Student: The target is a bacterial endonuclease: MKPWYVYILRCADDTLYTGITNDLEMRLRTHAEGRGAKYTRGRLPVELLYREQATSRGEATRREMAIKRLPRQGKLALVGGQGG

The starting antibody Fv, numbered sequentially along each chain, is: VH: DVQLVESGGGLVQPGGSLRLSCTVSGISLKLYGITWVRQAPGKGLEYIGYIFSSGATQYADSVKGRFTISKDTSKNTVYLQMNSLRAEDTAVYYCARGLGGNTAMNLWGQGTLVTVSS VL: DIQMTQSPSTLSASVGDRVTITCQSSQNIKNDEAVSWYQQKPGKAPKLLIYWASILQSGVPSRFSGSGSGTEFTLTISSLQPDDFATYYCAGRVGLSPLTFGQGTKLEIK

Predicted structure:
Amino acid sequence: MKPWYVYILRCADDTLYTGITNDLEMRLRTHAEGRGAKYTRGRLPVELLYREQATSRGEATRREMAIKRLPRQGKLALVGGQGG
Amino acid sequence: DVQLVESGGGLVQPGGSLRLSCTVSGISLKLYGITWVRQAPGKGLEYIGYIFSSGATQYADSVKGRFTISKDTSKNTVYLQMNSLRAEDTAVYYCARGLGGNTAMNLWGQGTLVTVSS
Amino acid sequence: DIQMTQSPSTLSASVGDRVTITCQSSQNIKNDEAVSWYQQKPGKAPKLLIYWASILQSGVPSRFSGSGSGTEFTLTISSLQPDDFATYYCAGRVGLSPLTFGQGTKLEIK
């Protein structure tokens, strides 16, 4: 089974987008080609800032909701904690 | 561990060409972009260009039209093709990875020296 | 493209001193995301100290701190140690424009 990810993109207008996927490479390509979320289609190019693996889709969804509620500084703190 | 290793530096005559490689381990170039930065002897750091995970590229004005960045994701390697070289291109060339794309470069290669001289 | 102007170009200081290096951008940098600070010693690659203006990179001593917003950003070393004598660079950009480095500040032992 493919792992689930929660991820954060930096958009061209410096806003942050949070999503989930079980295929991060394909999802980034979808965003980059302008076939992703409505939010990111108007804000290309985007760049991956953060990813974290979740044990299930349900866990990924809960993490996505929690991350979306964080203020910008909180989201950036997650990025800084991911090391290499 | 994530590592970046530059190679391909050397001595080249003005007007010549040289291709540098940046071999990346520990992260996928399908997910992350790579920055090129150079430093002339005794001088400061200068941004050269960036390749996005998508394959799109961005260049500093000083090299636009002469330098091309590409990648081979099957080899997890980024290339810097340098054409029409000038004496002012003499520098140590670094590849780097950023936390924020090309903004928070937390990982750098060791650099490779390019000398452009008659 | 923006310009990043560092001051001073050279700074002489003693172990234990508090030092401040300033970086001025030619354009307003929205918030803190696009500003970072690097340390470089001769013959070595740069090392990230501070990113997004104020966040300390993992493994960097807490005597380093960054602050600022808009057009003015600072790096502060609260109590200089022998290992801190090096050249320091800021870097910044607006949006996804090309990154620009400051010209550098050489911190020398007094």

Tutor: All structures and outcomes here are computed predictions about the interface, not measurements.

Student: Heavy Lys30 rests against target Glu25, and heavy Arg97 hydrogen-bonds to target Gly84's backbone. Do heavy p.Lys30Arg and p.Arg97Asn leave predicted binding unchanged?

Tutor: Yes, essentially, so neither is kept. Arg30, also long and positive, still meets Glu25. Asn97 makes no lasting contact and heavy Tyr50 stops packing against target Glu47, apparently at little net cost.

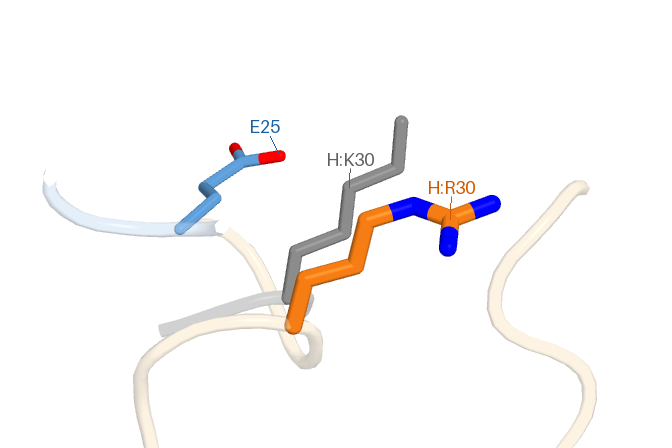
Heavy p.Lys30Arg beside target Glu25, with the old side chain gray, the new one orange and target residues blue. The close-ups each come from a single predicted structure, whose polar contacts are dashed; the text goes by what most predictions agree on, which may be fewer bonds.

Student: Heavy Ser28 grazes target Glu25, heavy Tyr32 packs against target Leu48, and light Leu96 against target Ala12 and Pro45. Are heavy p.Ser28Pro and p.Tyr32Phe with light p.Leu96Phe a predicted upgrade or downgrade?

Tutor: A large downgrade. No reliable binding pose emerges, so the replacement responsible is unclear.

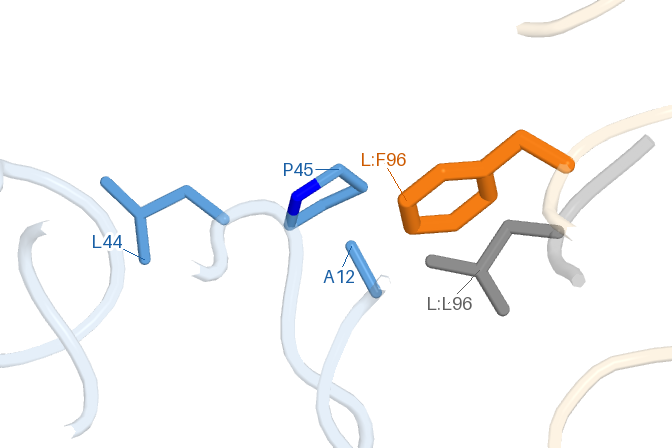
Light p.Leu96Phe, overlaid on the earlier pose, near target Ala12 and Pro45.

Student: Heavy Lys30 meets target Glu25, light Ala34 brushes target Arg10, and light Gly95 skims target Arg10, Ala12 and Asp14. With heavy p.Lys30Arg and light p.Ala34Tyr and p.Gly95Ile, where would predicted binding move?

Tutor: Upward, making this the running best. Arg30 and Tyr34 contact much what their predecessors did, while Ile95 packs against target Asp13 and Asp14, plausibly filling space glycine leaves empty. Heavy Leu31 gains target Leu48, though light Leu96 loses its contacts.

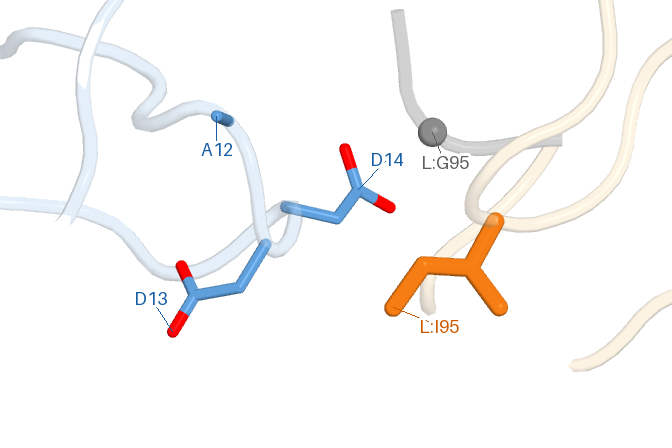
Light p.Gly95Ile near target Ala12, Asp13 and Asp14.

Student: Heavy Leu31 nestles among target Leu24, Glu25, Leu28 and Leu48, and heavy Gly100's backbone hydrogen-bonds to target Arg10. Would heavy p.Leu31Tyr with p.Gly100Lys be expected to beat the running best?

Tutor: No, it falls far short, with no dependable pose. Tyrosine may overfill the leucine patch, or lysine may crowd the loop.

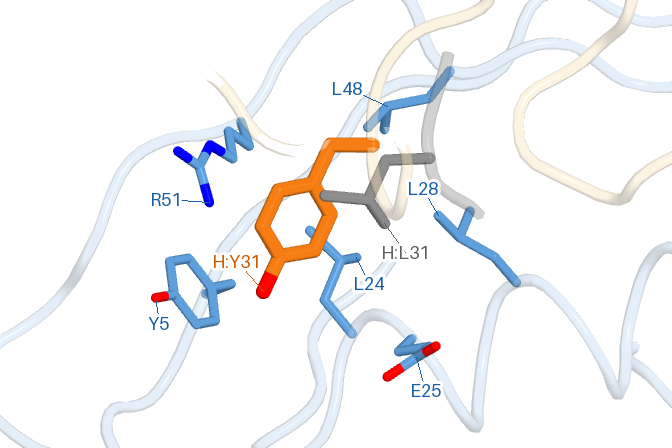
Heavy p.Leu31Tyr near target Leu24, Glu25, Leu28 and Leu48.

Student: Heavy Arg30 meets target Glu25, heavy Asn102 grazes target Arg10 and Glu47, and light Asp32 forms a salt bridge with target Arg72. Do heavy p.Arg30Lys and p.Asn102Phe with light p.Asp32Asn leave modelled binding unchanged?

Tutor: No, it drops sharply, and the pose becomes uncertain. Lys30 is tolerated in the starting design, so suspicion falls on bulky Phe102 or on neutral Asn32, which cannot form the salt bridge.

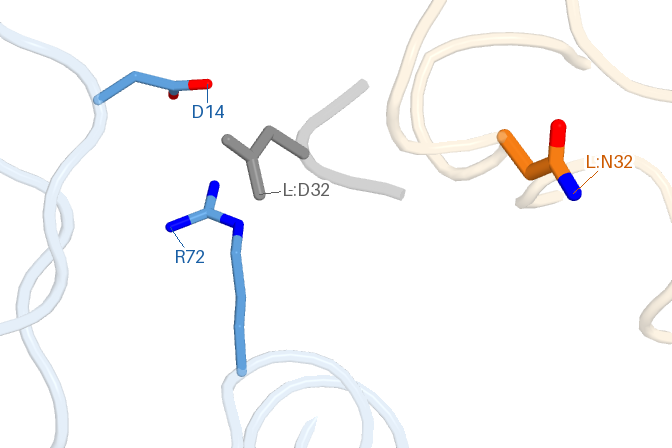
Light p.Asp32Asn, overlaid on the earlier pose, near target Asp14 and Arg72.

Student: Heavy Gly101 skims target Glu47 and Leu49. Light Arg93 pairs with target Asp14 but sits near like-charged target Arg10. Is heavy p.Gly101Leu with light p.Arg93Glu a computed upgrade or downgrade?

Tutor: A steep downgrade, without a trustworthy pose. Glutamate might suit Arg10 yet repel Asp14, and leucine may not fit where glycine does.

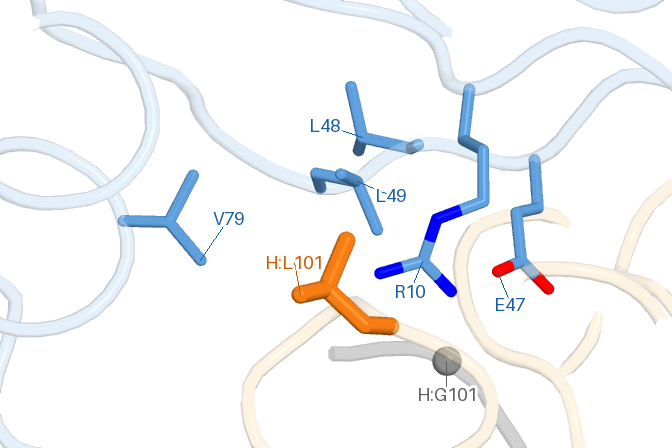
Heavy p.Gly101Leu, overlaid on the earlier pose, near target Glu47 and Leu49.

Student: Heavy Ser28 brushes target Glu25, heavy Arg30 packs against it, and heavy Ser54 grazes target Ala32 and Pro45. Which way would heavy p.Ser28Pro, p.Arg30Ser and p.Ser54Thr move predicted binding?

Tutor: Downward. Pro28 skims target Arg51, Ser30 hydrogen-bonds to Glu25, and Thr54 packs against Ala32. These contacts don't explain the decline, though losing positive charge beside Glu25 could contribute.

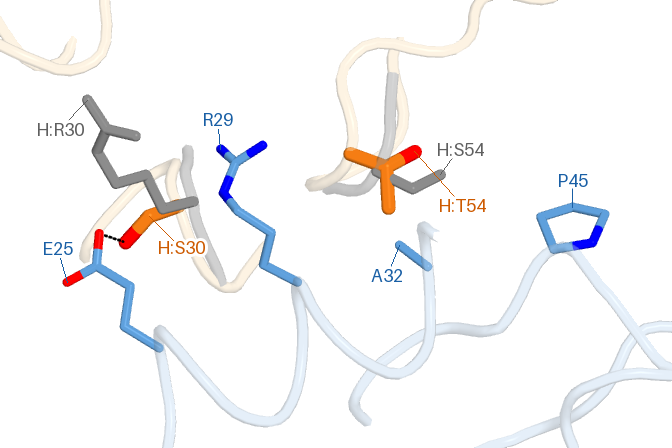
Heavy p.Arg30Ser and p.Ser54Thr near target Glu25 and Ala32.

Student: Heavy Ser28 lightly contacts target Glu25, heavy Gly101 target Glu47 and Leu49, and heavy Asn102 target Arg10 and Glu47. Would heavy p.Ser28Asn, p.Gly101Lys and p.Asn102Trp outdo the running best in predicted binding?

Tutor: No, they trail badly, with no credible pose. Two large neighbors may overcrowd the heavy CDR3 loop.

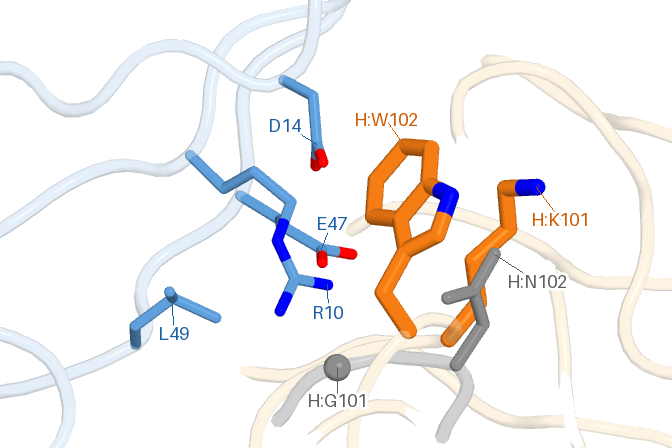
Heavy p.Gly101Lys and p.Asn102Trp, overlaid on the earlier pose, near target Arg10 and Glu47.

Student: Heavy Phe52 lies against target Pro45 and Glu47. Heavy Ser54 brushes target Ala32 and Pro45, and heavy Gly101 target Glu47 and Leu49. Do heavy p.Phe52Leu, p.Ser54Asp and p.Gly101Arg leave predicted binding unchanged?

Tutor: No, it falls heavily, and no clear pose remains. Aromatic rings pack well against proline, so losing Phe52 may hurt, but Gly101 changes too.

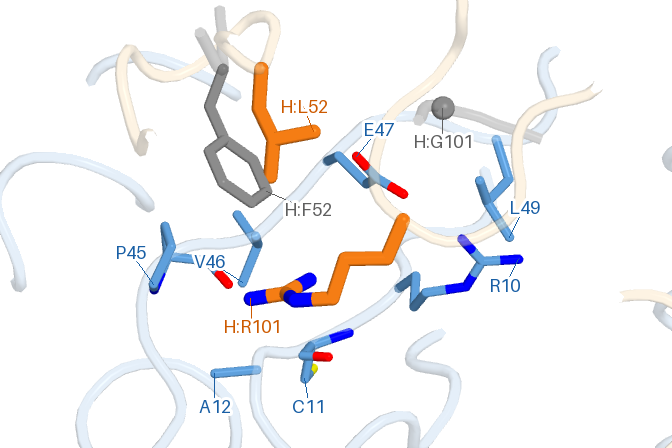
Heavy p.Gly101Arg and p.Phe52Leu, overlaid on the earlier pose, near target Pro45 and Glu47.

Student: Heavy Phe52 covers target Pro45 and Glu47, and light Asp32 pairs with target Arg72. Is heavy p.Phe52Asn with light p.Asp32Tyr a modelled upgrade or downgrade?

Tutor: A major downgrade, with the pose unresolved. Losing either the ring or the charge pair could account for it.

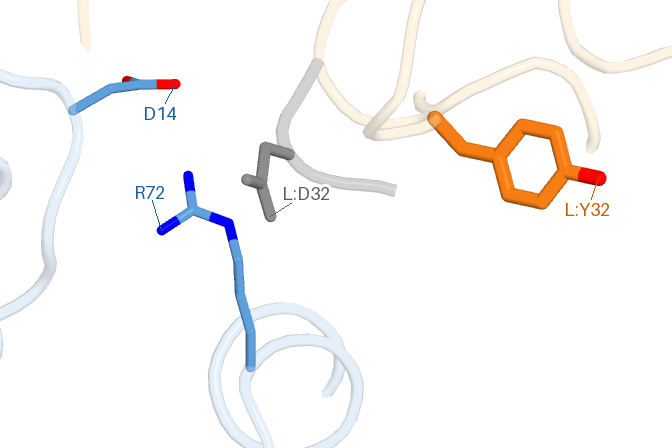
Light p.Asp32Tyr, overlaid on the earlier pose, near target Asp14 and Arg72.

Student: Heavy Leu99 grazes target Leu49, Val79 and Gly83, heavy Gly101 skims target Glu47 and Leu49, and light Arg93 pairs with target Asp14. Where would heavy p.Leu99Met and p.Gly101Asp with light p.Arg93Tyr take predicted binding?

Tutor: Far downward, with no reliable pose. Asp101 would bring negative charge near Glu47, and Tyr93 forfeits the salt bridge. Either could matter.

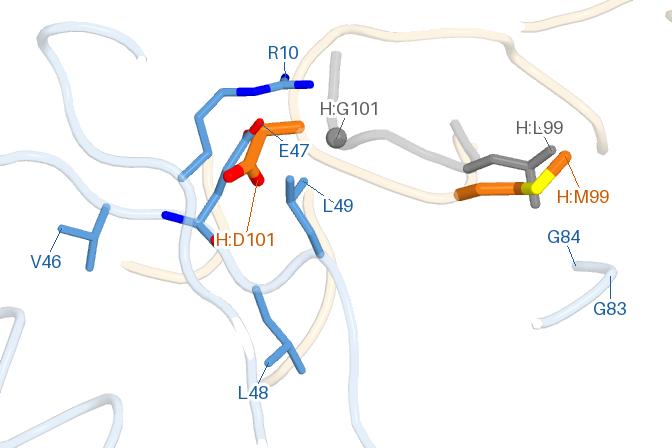
Heavy p.Gly101Asp and p.Leu99Met, overlaid on the earlier pose, near target Glu47 and Leu49.

Student: Heavy Asn102 brushes target Arg10 and Glu47, and light Tyr34 brushes Arg10. Would heavy p.Asn102Phe with light p.Tyr34Thr be expected to beat the running best?

Tutor: Yes, and both carry forward. Phe102 grazes the same residues and Thr34 just reaches target Asp14, which hardly explains the gain. With Phe102 tolerated here, light Asn32 looks the likelier culprit in their shared variant.

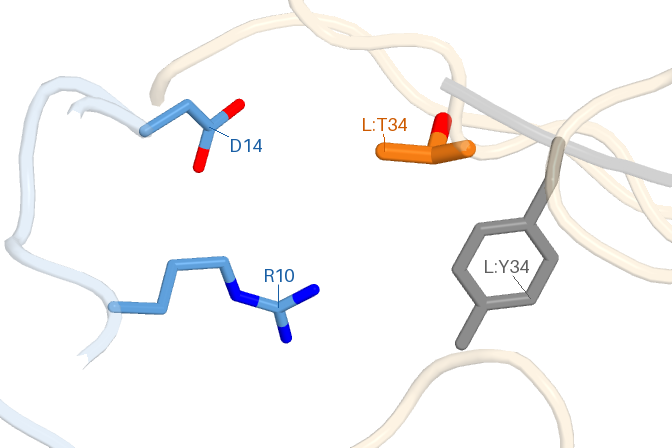
Light p.Tyr34Thr near target Arg10 and Asp14.

Student: Heavy Gly100 and Gly101 now skim target Glu47 and Leu49, with Gly101 also near target Arg10. Do heavy p.Gly100Leu and p.Gly101Ser leave computed binding unchanged?

Tutor: No, it plunges, leaving no dependable pose. Only these glycines change, suggesting that at least one provides necessary clearance or backbone flexibility.

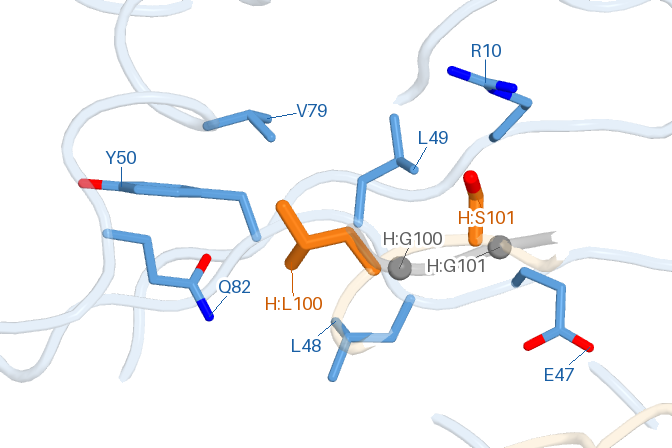
Heavy p.Gly100Leu and p.Gly101Ser near target Arg10, Glu47 and Leu49.

Student: Heavy Tyr50 hydrogen-bonds to target Glu47, while light Glu33 has no lasting contact. Is heavy p.Tyr50Ile with light p.Glu33Asp a predicted upgrade or downgrade?

Tutor: A large downgrade, and the pose is uncertain. Isoleucine lacks both ring and hydroxyl, making it the more obvious suspect.

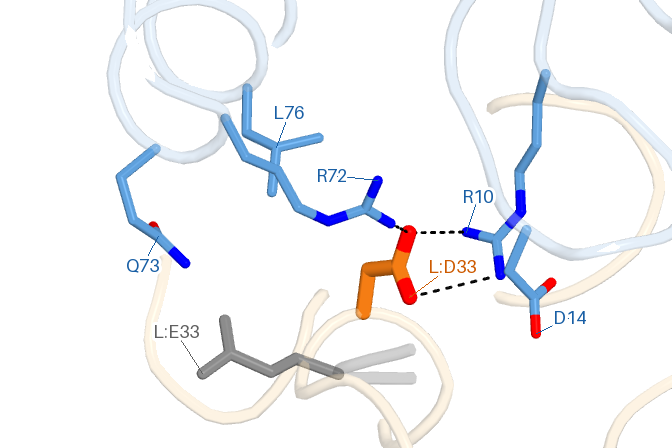
Light p.Glu33Asp near target Arg10, Arg72 and Leu76.

Student: Light Glu33 and Leu96 make no stable contacts, and light Thr34 grazes target Asp14. Which way would light p.Glu33Asp, p.Thr34Tyr and p.Leu96Gly move modelled binding?

Tutor: Upward, giving a new running best. Asp33 forms salt bridges with target Arg10 and Arg72 and packs against target Leu76, while Tyr34 packs against and hydrogen-bonds to Asp14. Gly96 stays disengaged, and light Ile95 loses target Asp13. The shorter acid seems well placed between the arginines, though no replacement is isolated.

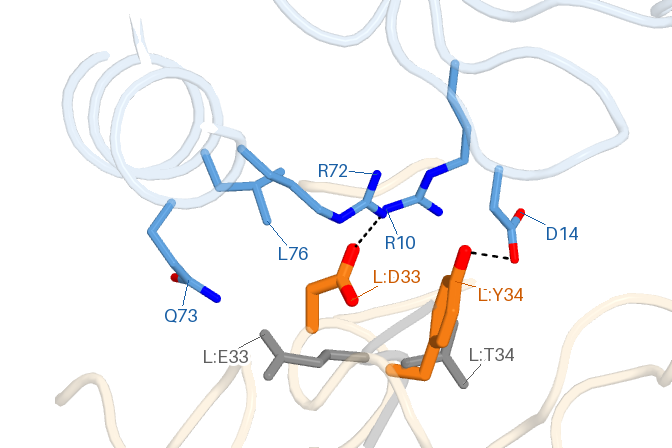
Light p.Glu33Asp and p.Thr34Tyr near target Arg10, Asp14 and Arg72.

Student: Heavy Tyr32 packs against target Leu48 and hydrogen-bonds to target Arg51, heavy Gly100's backbone bonds to target Arg10, and light Tyr34 holds target Asp14. Would heavy p.Tyr32Asn and p.Gly100Leu with light p.Tyr34Glu surpass the running best in predicted binding?

Tutor: No, they fall far behind, without a credible pose. Two contacting rings and a glycine disappear, and Glu34 may repel Asp14.

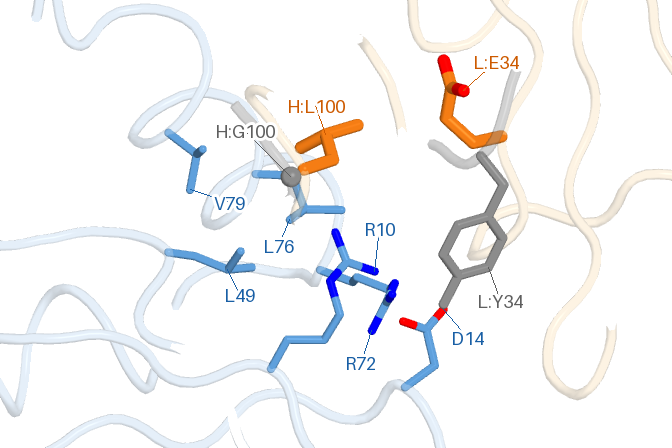
Heavy p.Gly100Leu and light p.Tyr34Glu near target Arg10, Asp14 and Leu49.

Student: Heavy Tyr50 packs against and hydrogen-bonds to target Glu47, and heavy Asn106 brushes target Gly83. Do heavy p.Tyr50Phe and p.Asn106His leave predicted binding unchanged?

Tutor: No, it rises, and both are kept. Phe50 retains the packing, and His106 rests against target Gly84. Heavy Gly33's backbone now hydrogen-bonds to Glu47, and heavy Arg97 to Gly84's backbone, while heavy Tyr32 and Gly100 lose their hydrogen bonds. Given the Ile50 variant, the ring probably matters more than the hydroxyl.

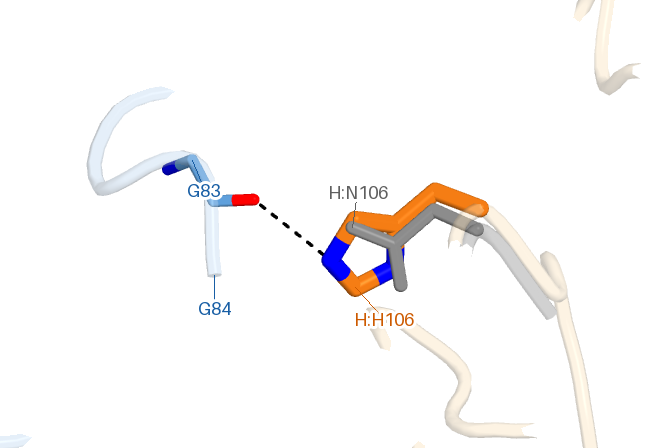
Heavy p.Asn106His near target Gly83 and Gly84.

Student: Heavy Gly33's backbone bonds to target Glu47, and heavy Gly100 skims target Arg10 and Leu49. Are heavy p.Gly33Leu and p.Gly100Lys a computed upgrade or downgrade?

Tutor: A severe downgrade, with no trustworthy pose. Added side chains may prevent these backbones from approaching the target.

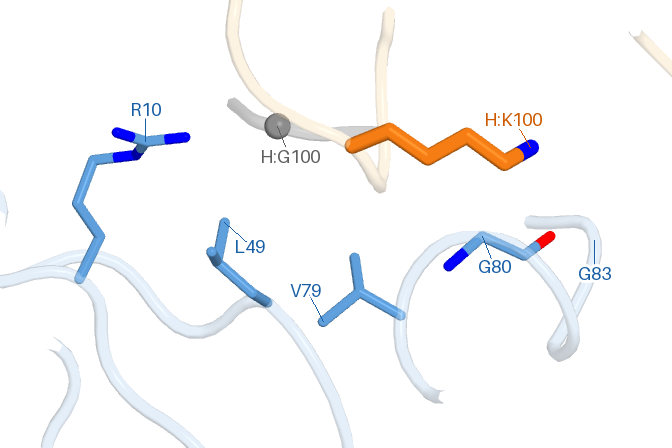
Heavy p.Gly100Lys, overlaid on the earlier pose, near target Arg10 and Leu49.

Student: Which design is best overall?

Tutor: The variant that adds heavy Phe50 and His106, predicted to bind far better than the start, with a confident interface. It also carries heavy Arg30 and Phe102 and light Asp33, Tyr34, Ile95 and Gly96: VH: DVQLVESGGGLVQPGGSLRLSCTVSGISLRLYGITWVRQAPGKGLEYIGFIFSSGATQYADSVKGRFTISKDTSKNTVYLQMNSLRAEDTAVYYCARGLGGFTAMHLWGQGTLVTVSS VL: DIQMTQSPSTLSASVGDRVTITCQSSQNIKNDDYVSWYQQKPGKAPKLLIYWASILQSGVPSRFSGSGSGTEFTLTISSLQPDDFATYYCAGRVIGSPLTFGQGTKLEIK

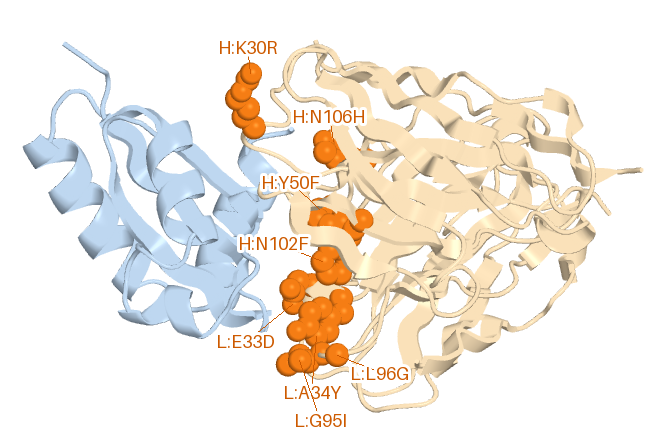
The final complex, with the target pale blue, the binder pale orange and changed side chains as orange spheres.

Student: What does this target want from a binder?

Tutor: On the heavy chain, the predictions favor Arg30 beside target Glu25, Leu31 against target Leu24 and Leu28, and Tyr32 on target Leu48. They also favor aromatic rings at 50 and 52 over target Glu47 and Pro45, and Arg97 and His106 at target Gly84.

On the light chain, they favor aspartates at 32 and 33 around target Arg72 and Arg10, Trp52 on target Leu76, and Tyr34, Arg93 and Ile95 around target Asp14.

Since replacements always come in groups, individual roles remain inferences. Still, the predictions argue against replacing heavy Gly33, Gly100 or Gly101, removing the rings at heavy 50 or 52, or giving up the charges of light Asp32 and Arg93.